Target, a bacterial cytoplasmic protein: MDKYDLTAAHEAARFNRDVLEKNSKCGCFYCLKIFSPAEIEEWCPEQDEDEEVTAICPYCGIDAILPESADYPLTDEFLGAMQERWF

Starting design, a 94-residue minibinder: QKYAAEILALIRDRKSAREIMRKAAEASPDIGYEVLEEKYFDKYYEEFRKMAEATVRENGLGNLSPKEVLKSLPFLRWLFEFLRRVRKEIRKQQ

Folding the sequences together gives this model.
């Protein structure tokens, strides 16, 4: 777990609509659920944008969704480490 | 409500309230840190305090320890929404 950059991974929770639409799974680092991006129903705009580009977790309502990435494993253990770091 | 006084004391203490906001800004970089500047913190702290207290009461969070409140879904959803709105207001003034 210490080999992953939790700060860098955090940036993947923003502006992730295009990436998530191409992914088969994602994970929330607040509620720790791993699920299909097809379940995402709500998107929020970022502070200076009108376009809704950032995923809202359908289970907890927090904008803490990580897509698939080569830079981190999408596992319960990694999501737990992200939760501890950021919440 | 065993813990209500403890969480309300943190919200009513300016240093503790500022730390709550700082941790939220770390969790969501889009919020930014402008609200922590004394000029803006003084302007928005009273609203923060009133709304944070209302959120704790309306969601029955007074039975939770302060740590549990600050990690709870109702509190965090409100806090992130509040700070995003404040950030947007601050940006309009700049």
């Amino acid at each position: 777990m210490d080999k992953y950059d939790l700060t860098a991974a955090h940036e993947a929770a923003r502006f992730n609509r295009d990436v998530l639409e191409k992914n088969s799974k994602c994970g929330c680092f607040y509620c720790l659920k791993i699920f299909s991006p097809a379940e995402i129903e709500e998107w929020c705009p970022e502070q200076d944008e009108d376009e809704e580009v950032t995923a809202i977790c359908p289970y907890c309502g927090i904008d803490a969704i990580l897509p698939e990435s080569a830079d981190y494993p999408l596992t319960d253990e990694f999501l737990g480490a992200m939760q501890e770091r950021w919440f | 409500q065993k813990y209500a006084a403890e969480i309300l004391a943190l919200i009513r203490d300016r240093k503790s309230a500022r730390e709550i906001m700082r941790k939220a800004a770390e969790a969501s970089p889009d919020i930014g840190y402008e609200v922590l500047e004394e000029k803006y913190f003084d302007k928005y702290y009273e609203e923060f305090r009133k709304m944070a207290e209302a959120t704790v009461r309306e969601n029955g969070l007074g039975n939770l320890s302060p740590k549990e409140v600050l990690k709870s879904l109702p509190f965090l959803r409100w806090l992130f929404e509040f700070l995003r709105r404040v950030r947007k207001e601050i940006r309009k003034q700049q």

The site on the target consisted mostly of loops, which supplied Arg14, Tyr30, Cys44, Thr54, Ile56, Tyr59, Cys60, Gly61, Ile62, Asp63 and Phe87. Helices added His10, Glu11 and Trp86. All structures here were predicted, and the binding outcomes were computed from them rather than measured. The starting design could not be placed on the target with confidence. Each mutant was compared with the parent sequence, meaning the best design up to that point.

## Leu76Thr

The Leu76Thr mutant was predicted to associate with the target less readily than the parent sequence. The change put a smaller, polar side chain in binder helix 5, but neither version had a reliable pose to explain the result.

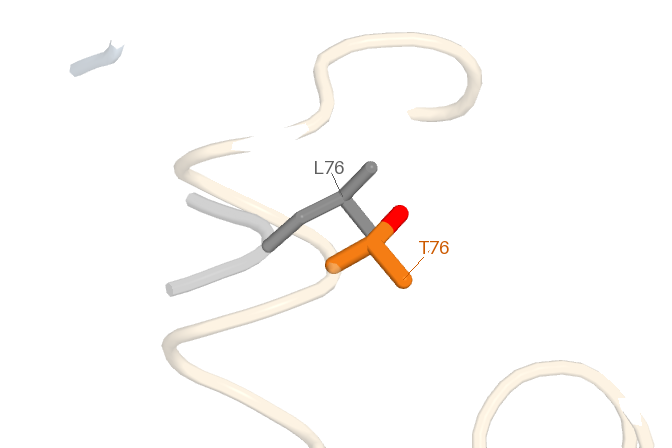
Leu76Thr, with the old binder laid onto the new pose and no target residue close enough to draw; close-ups show old side chains in gray, new ones in orange and target residues in blue. The close-ups each come from a single predicted structure, whose polar contacts are dashed; the description keeps to bonds found in a majority of the models.

## Arg87Gln

For Arg87Gln, predicted binding was diminished. Binder helix 5 lost a positive charge, and the pose remained too uncertain to assign contacts.

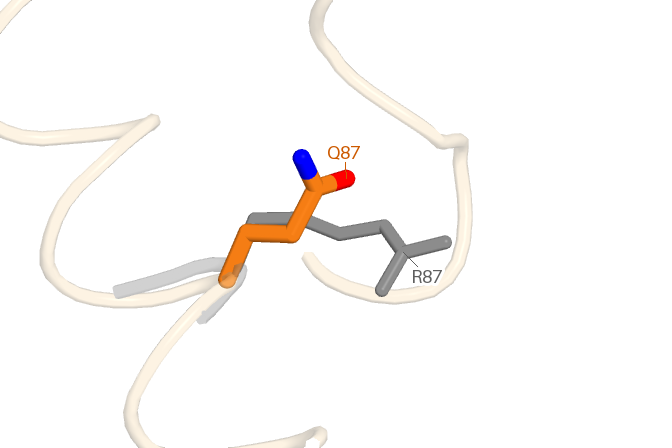
Arg87Gln, with the old binder laid onto the new pose and no target residue in range.

## Asp30Pro/Tyr40Asn/Phe80His

In terms of modelled binding, Asp30Pro/Tyr40Asn/Phe80His was inferior to the parent sequence. It put proline in a binder loop and more polar residues in helices 3 and 5. There was still no dependable pose, and no single change could be blamed.

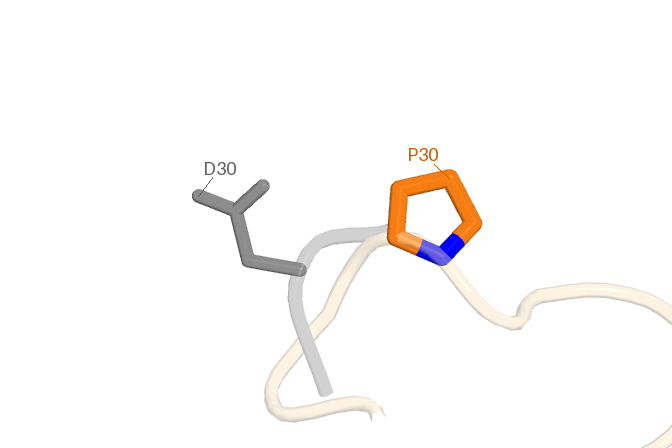
Asp30Pro, with the old binder overlaid on the new pose and no target residue near enough to draw.

## Leu73Phe

Leu73Phe in the binder weakened predicted binding. The bulkier side chain in helix 5 left the pose unresolved, so contacts offered no explanation.

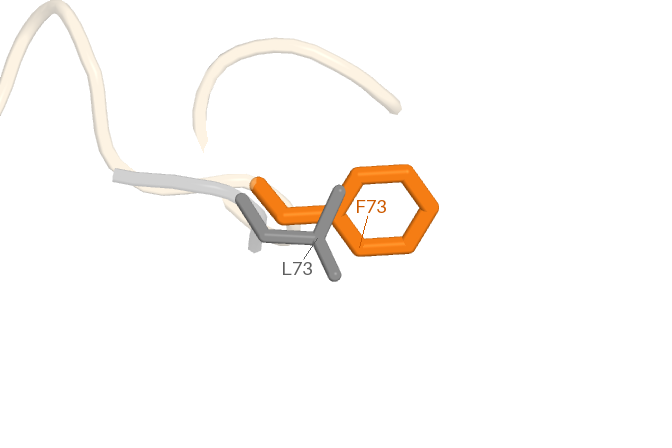
Leu73Phe, with the old binder laid onto the new pose and no target residue in range.

## Lys71Phe/Arg77Ser

Given Lys71Phe/Arg77Ser, binding was expected to diminish. Binder helices 4 and 5 each lost a positive charge, again with no trustworthy pose to interpret. The starting design remained the parent sequence.

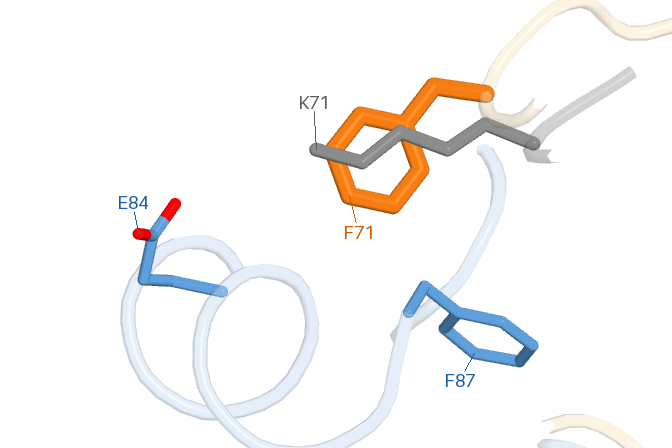
Lys71Phe with target Glu84 and Phe87.

## Asp30Leu

The Asp30Leu mutant was predicted to associate more readily and became the parent sequence. A confident pose appeared, with the new loop leucine resting against target Cys44, Glu46, Thr54 and Asp63. Aspartate would probably have been repelled by the two acidic residues, whereas leucine offered an uncharged surface for packing.

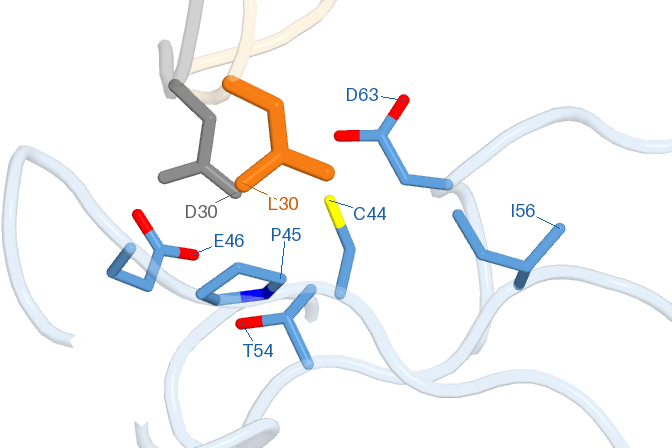
Asp30Leu with target Cys44, Glu46, Thr54 and Asp63, the old binder laid onto the new pose.

## Phe80Val/Arg84Leu

With Phe80Val/Arg84Leu, computed binding was diminished. In binder helix 5, Phe80 had packed against target Ile62 and Phe87, and Arg84 had formed a salt bridge with target Asp63. Removing the ring and the charge together left no reliable pose, suggesting that at least one helped anchor the binder.

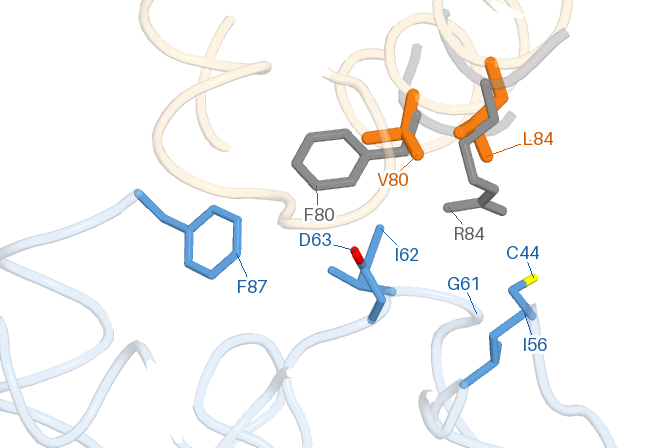
Phe80Val/Arg84Leu with target Gly61, Ile62, Asp63 and Phe87.

## Ala4Leu

In predicted binding, Ala4Leu made the binder superior to the parent sequence, and it was kept. Neither residue at this helix 1 position made steady contact with the target, and binder Arg91 lost its salt bridge to target Asp48. The contacts did not explain the gain.

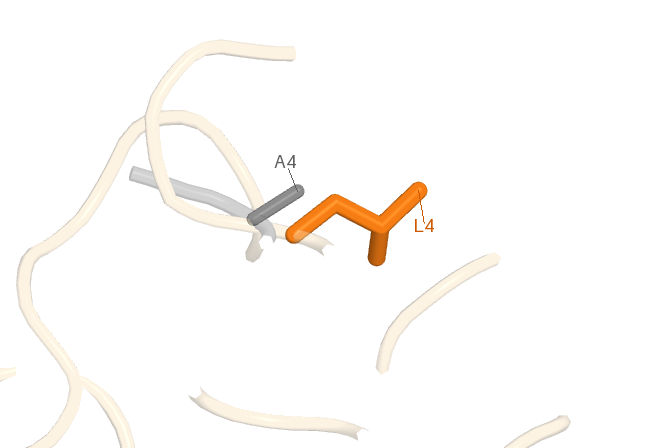
Ala4Leu, with no target residue close enough to draw.

## Lys15Glu/Pro29Tyr/Leu73Gly

Lys15Glu/Pro29Tyr/Leu73Gly strengthened modelled binding, and all three changes were carried forward. In the binder loop, Pro29 had touched only target Arg14. Tyr29 kept that contact and added packing and hydrogen bonds with target His10 and Glu11, as suits a large ring with a polar tip.

In binder helix 5, Gly73 gave up leucine's packing against target Tyr30 and Cys60 but kept the backbone hydrogen bond to Tyr30, and binder Ser72 gained one to the same residue. Position 15, in binder helix 2, had no lasting contact either way. Tyr29 was a plausible source of the gain, though this mutant did not isolate it.

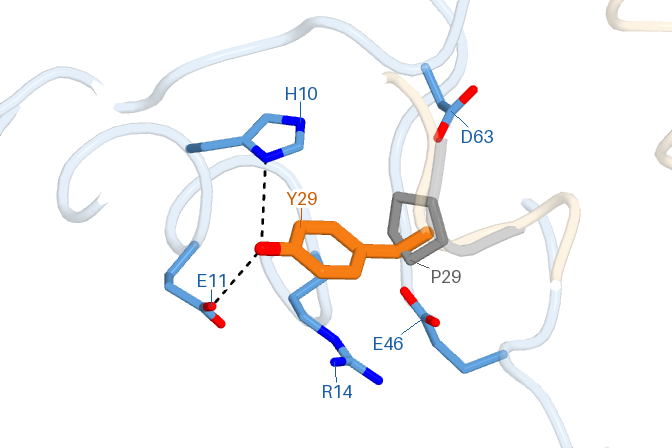
Pro29Tyr with target His10, Glu11 and Arg14.

## Met51Glu

Given Met51Glu, weaker binding was expected. Neither side chain at this position in binder helix 3 steadily touched the target. The added charge may have disturbed the binder's own fold, but the contacts gave no answer.

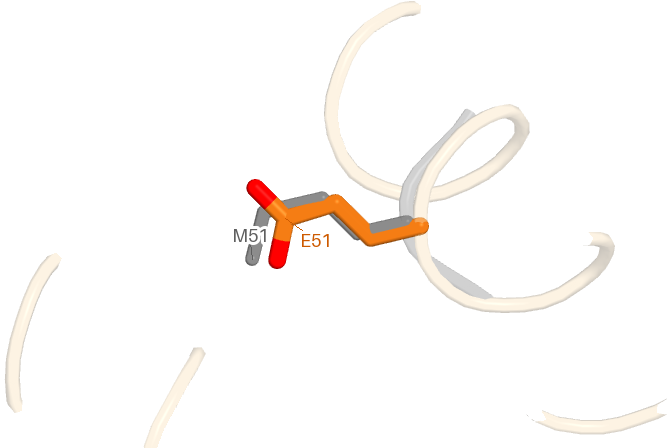
Met51Glu, with no target residue in range.

## Tyr29Lys

The Tyr29Lys mutant was predicted to associate far less readily than the parent sequence. The loop lysine still lay against target His10 and Arg14 and formed a salt bridge with Glu11. However, it lost tyrosine's hydrogen bonds and its packing against Glu11, and brought a positive charge close to Arg14. This patch of mixed charge apparently suited a neutral aromatic residue much better.

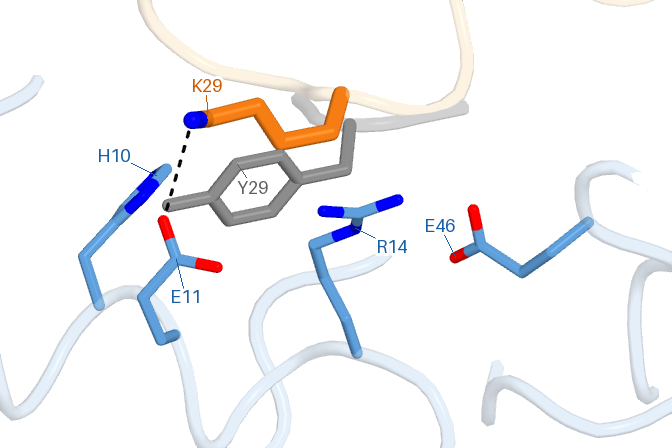
Tyr29Lys with target His10, Glu11, Arg14 and Glu46.

## Leu30Ala/Leu76Gln

For Leu30Ala/Leu76Gln, predicted binding was diminished. In the binder loop, Ala30 traded leucine's packing against target Cys44, Glu46, Thr54 and Asp63 for a backbone hydrogen bond to Glu46. In helix 5, Gln76 still met target Tyr30 but lost Ile62 and Phe87. Binder Arg84 gained contact with target Cys44, yet the loss of hydrophobic packing at one or both changed positions probably mattered more.

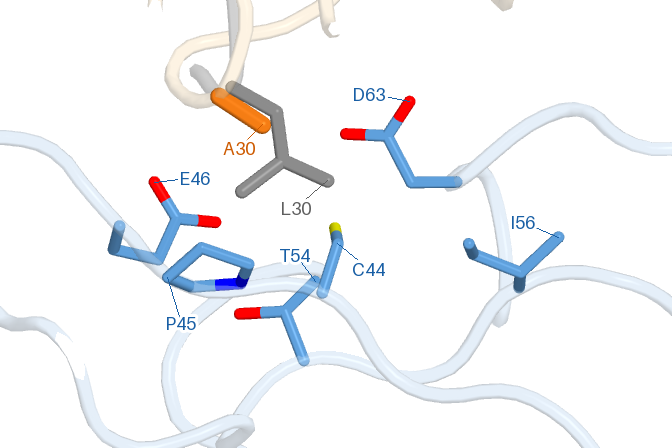
Leu30Ala with target Cys44, Glu46, Thr54 and Asp63.

## Lys71Arg/Arg84Gly/Arg91Lys

In terms of computed binding, Lys71Arg/Arg84Gly/Arg91Lys was far inferior to the parent sequence. In binder helix 4, Arg71 stayed against target Phe87 but exchanged a backbone hydrogen bond to Tyr30 for a salt bridge with target Glu84. In helix 5, Gly84 lost arginine's salt bridge to target Asp63 and its hydrogen bond to the Gly61 backbone. Binder Arg91 had only grazed target Glu46, Asp48 and Glu49, and Lys91 held no contact.

The pose shifted as well. Binder Tyr29 stopped packing against target His10 and Glu11 and gained a backbone hydrogen bond to Asp63, while binder Leu30 left target Thr54. Arg84Gly was the likeliest cause, since glycine also tends to destabilize helices, but it was not tested alone.

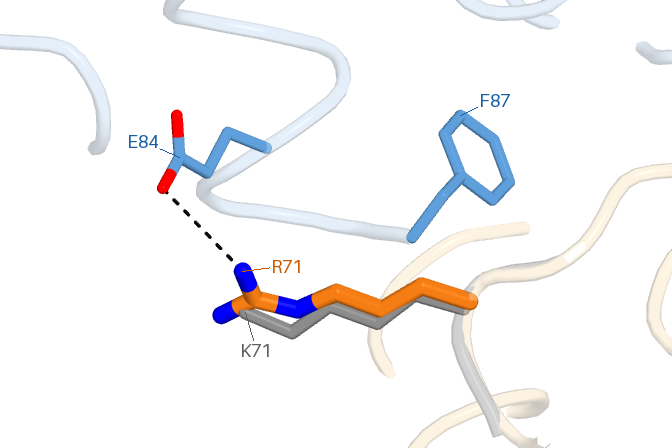
Lys71Arg with target Glu84 and Phe87, the old binder laid onto the new pose.

## Phe80Leu

Phe80Leu in binder helix 5 greatly weakened predicted binding. Leucine still touched target Ile62 but no longer reached Phe87. Binder Leu30 lost target Thr54, and binder Arg77 lost its hydrogen bond to the target Tyr59 backbone and its packing against Cys60. A new salt bridge from binder Lys71 to target Glu84 did not compensate. Hydrophobicity alone seemed insufficient here, with the larger aromatic ring probably helping to seat the surrounding interface.

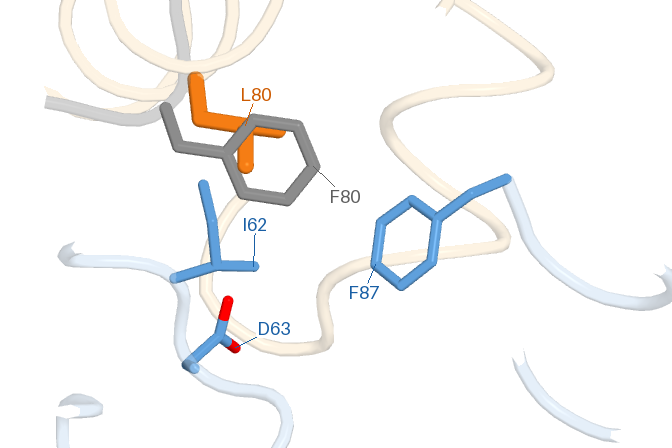
Phe80Leu with target Ile62, Asp63 and Phe87.

## Lys43Glu/Arg91Tyr

Given Lys43Glu/Arg91Tyr, binding was expected to improve, and both changes entered the parent sequence. Position 43 in binder helix 3 had no stable target contact before or after. In helix 5, Tyr91 gave up arginine's glancing contact with target Glu46, Asp48 and Glu49 and formed nothing steady instead. The contacts left the improvement unexplained.

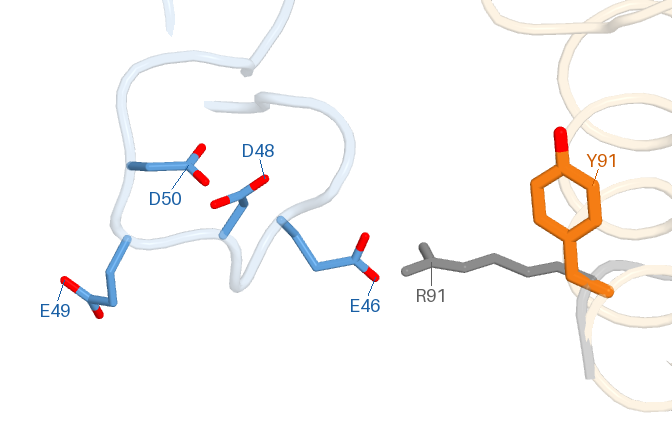
Arg91Tyr with target Glu46, Asp48, Glu49 and Asp50.

## Ala27Asp

The Ala27Asp mutant was predicted to associate far less readily than the parent sequence. Ala27, in binder helix 2, had made a backbone hydrogen bond to target His10 and sat against Phe87. With aspartate, the binder could no longer be placed confidently, probably because a larger, charged group fitted poorly beside that nonpolar ring.

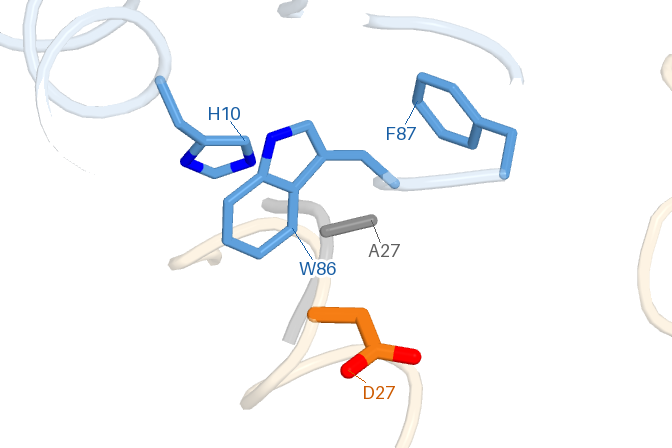
Ala27Asp with target His10, Trp86 and Phe87.

## The resulting design

The best design carried Ala4Leu/Lys15Glu/Pro29Tyr/Asp30Leu/Lys43Glu/Leu73Gly/Arg91Tyr. It had a confident interface and was predicted to bind far better than the starting design.

Final sequence: QKYLAEILALIRDRESAREIMRKAAEASYLIGYEVLEEKYFDEYYEEFRKMAEATVRENGLGNLSPKEVLKSGPFLRWLFEFLRRVRKEIYKQQ

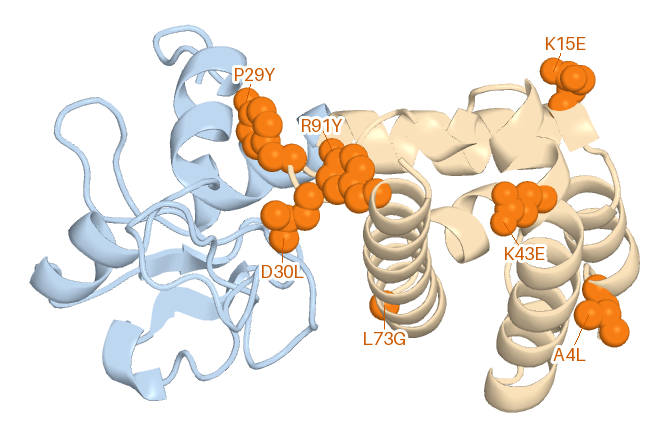
The final complex, with the target in pale blue, the binder in pale orange and side chains that differ from the start as orange spheres.

In the binder loop, the predictions favored leucine at 30 against target Cys44, Thr54 and Asp63, and tyrosine at 29 against His10, Glu11 and Arg14. The tyrosine's packing persisted in the final model, although its hydrogen bonds did not. Beside them, binder Ser28 hydrogen-bonded to target Asp63, and the small Ala27 fitted against target Phe87.

In binder helix 5, they favored an aromatic Phe80 against target Ile62 and Phe87. Combined changes also pointed to a hydrophobic Leu76 against target Tyr30 and Phe87, and a positive Arg84 reaching Asp63 and the Gly61 backbone. Binder Arg77 hydrogen-bonded to the backbone of target Tyr59 and Cys60, while binder residues 71 to 73 held target Tyr30 through backbone hydrogen bonds.

The predictions disfavored aspartate at binder position 27 or 30, lysine at 29, leucine in place of the ring at 80 and, away from the interface, glutamate at 51. Replacing Leu76 or Arg84 also went with poorer predicted binding in every mutant that did so.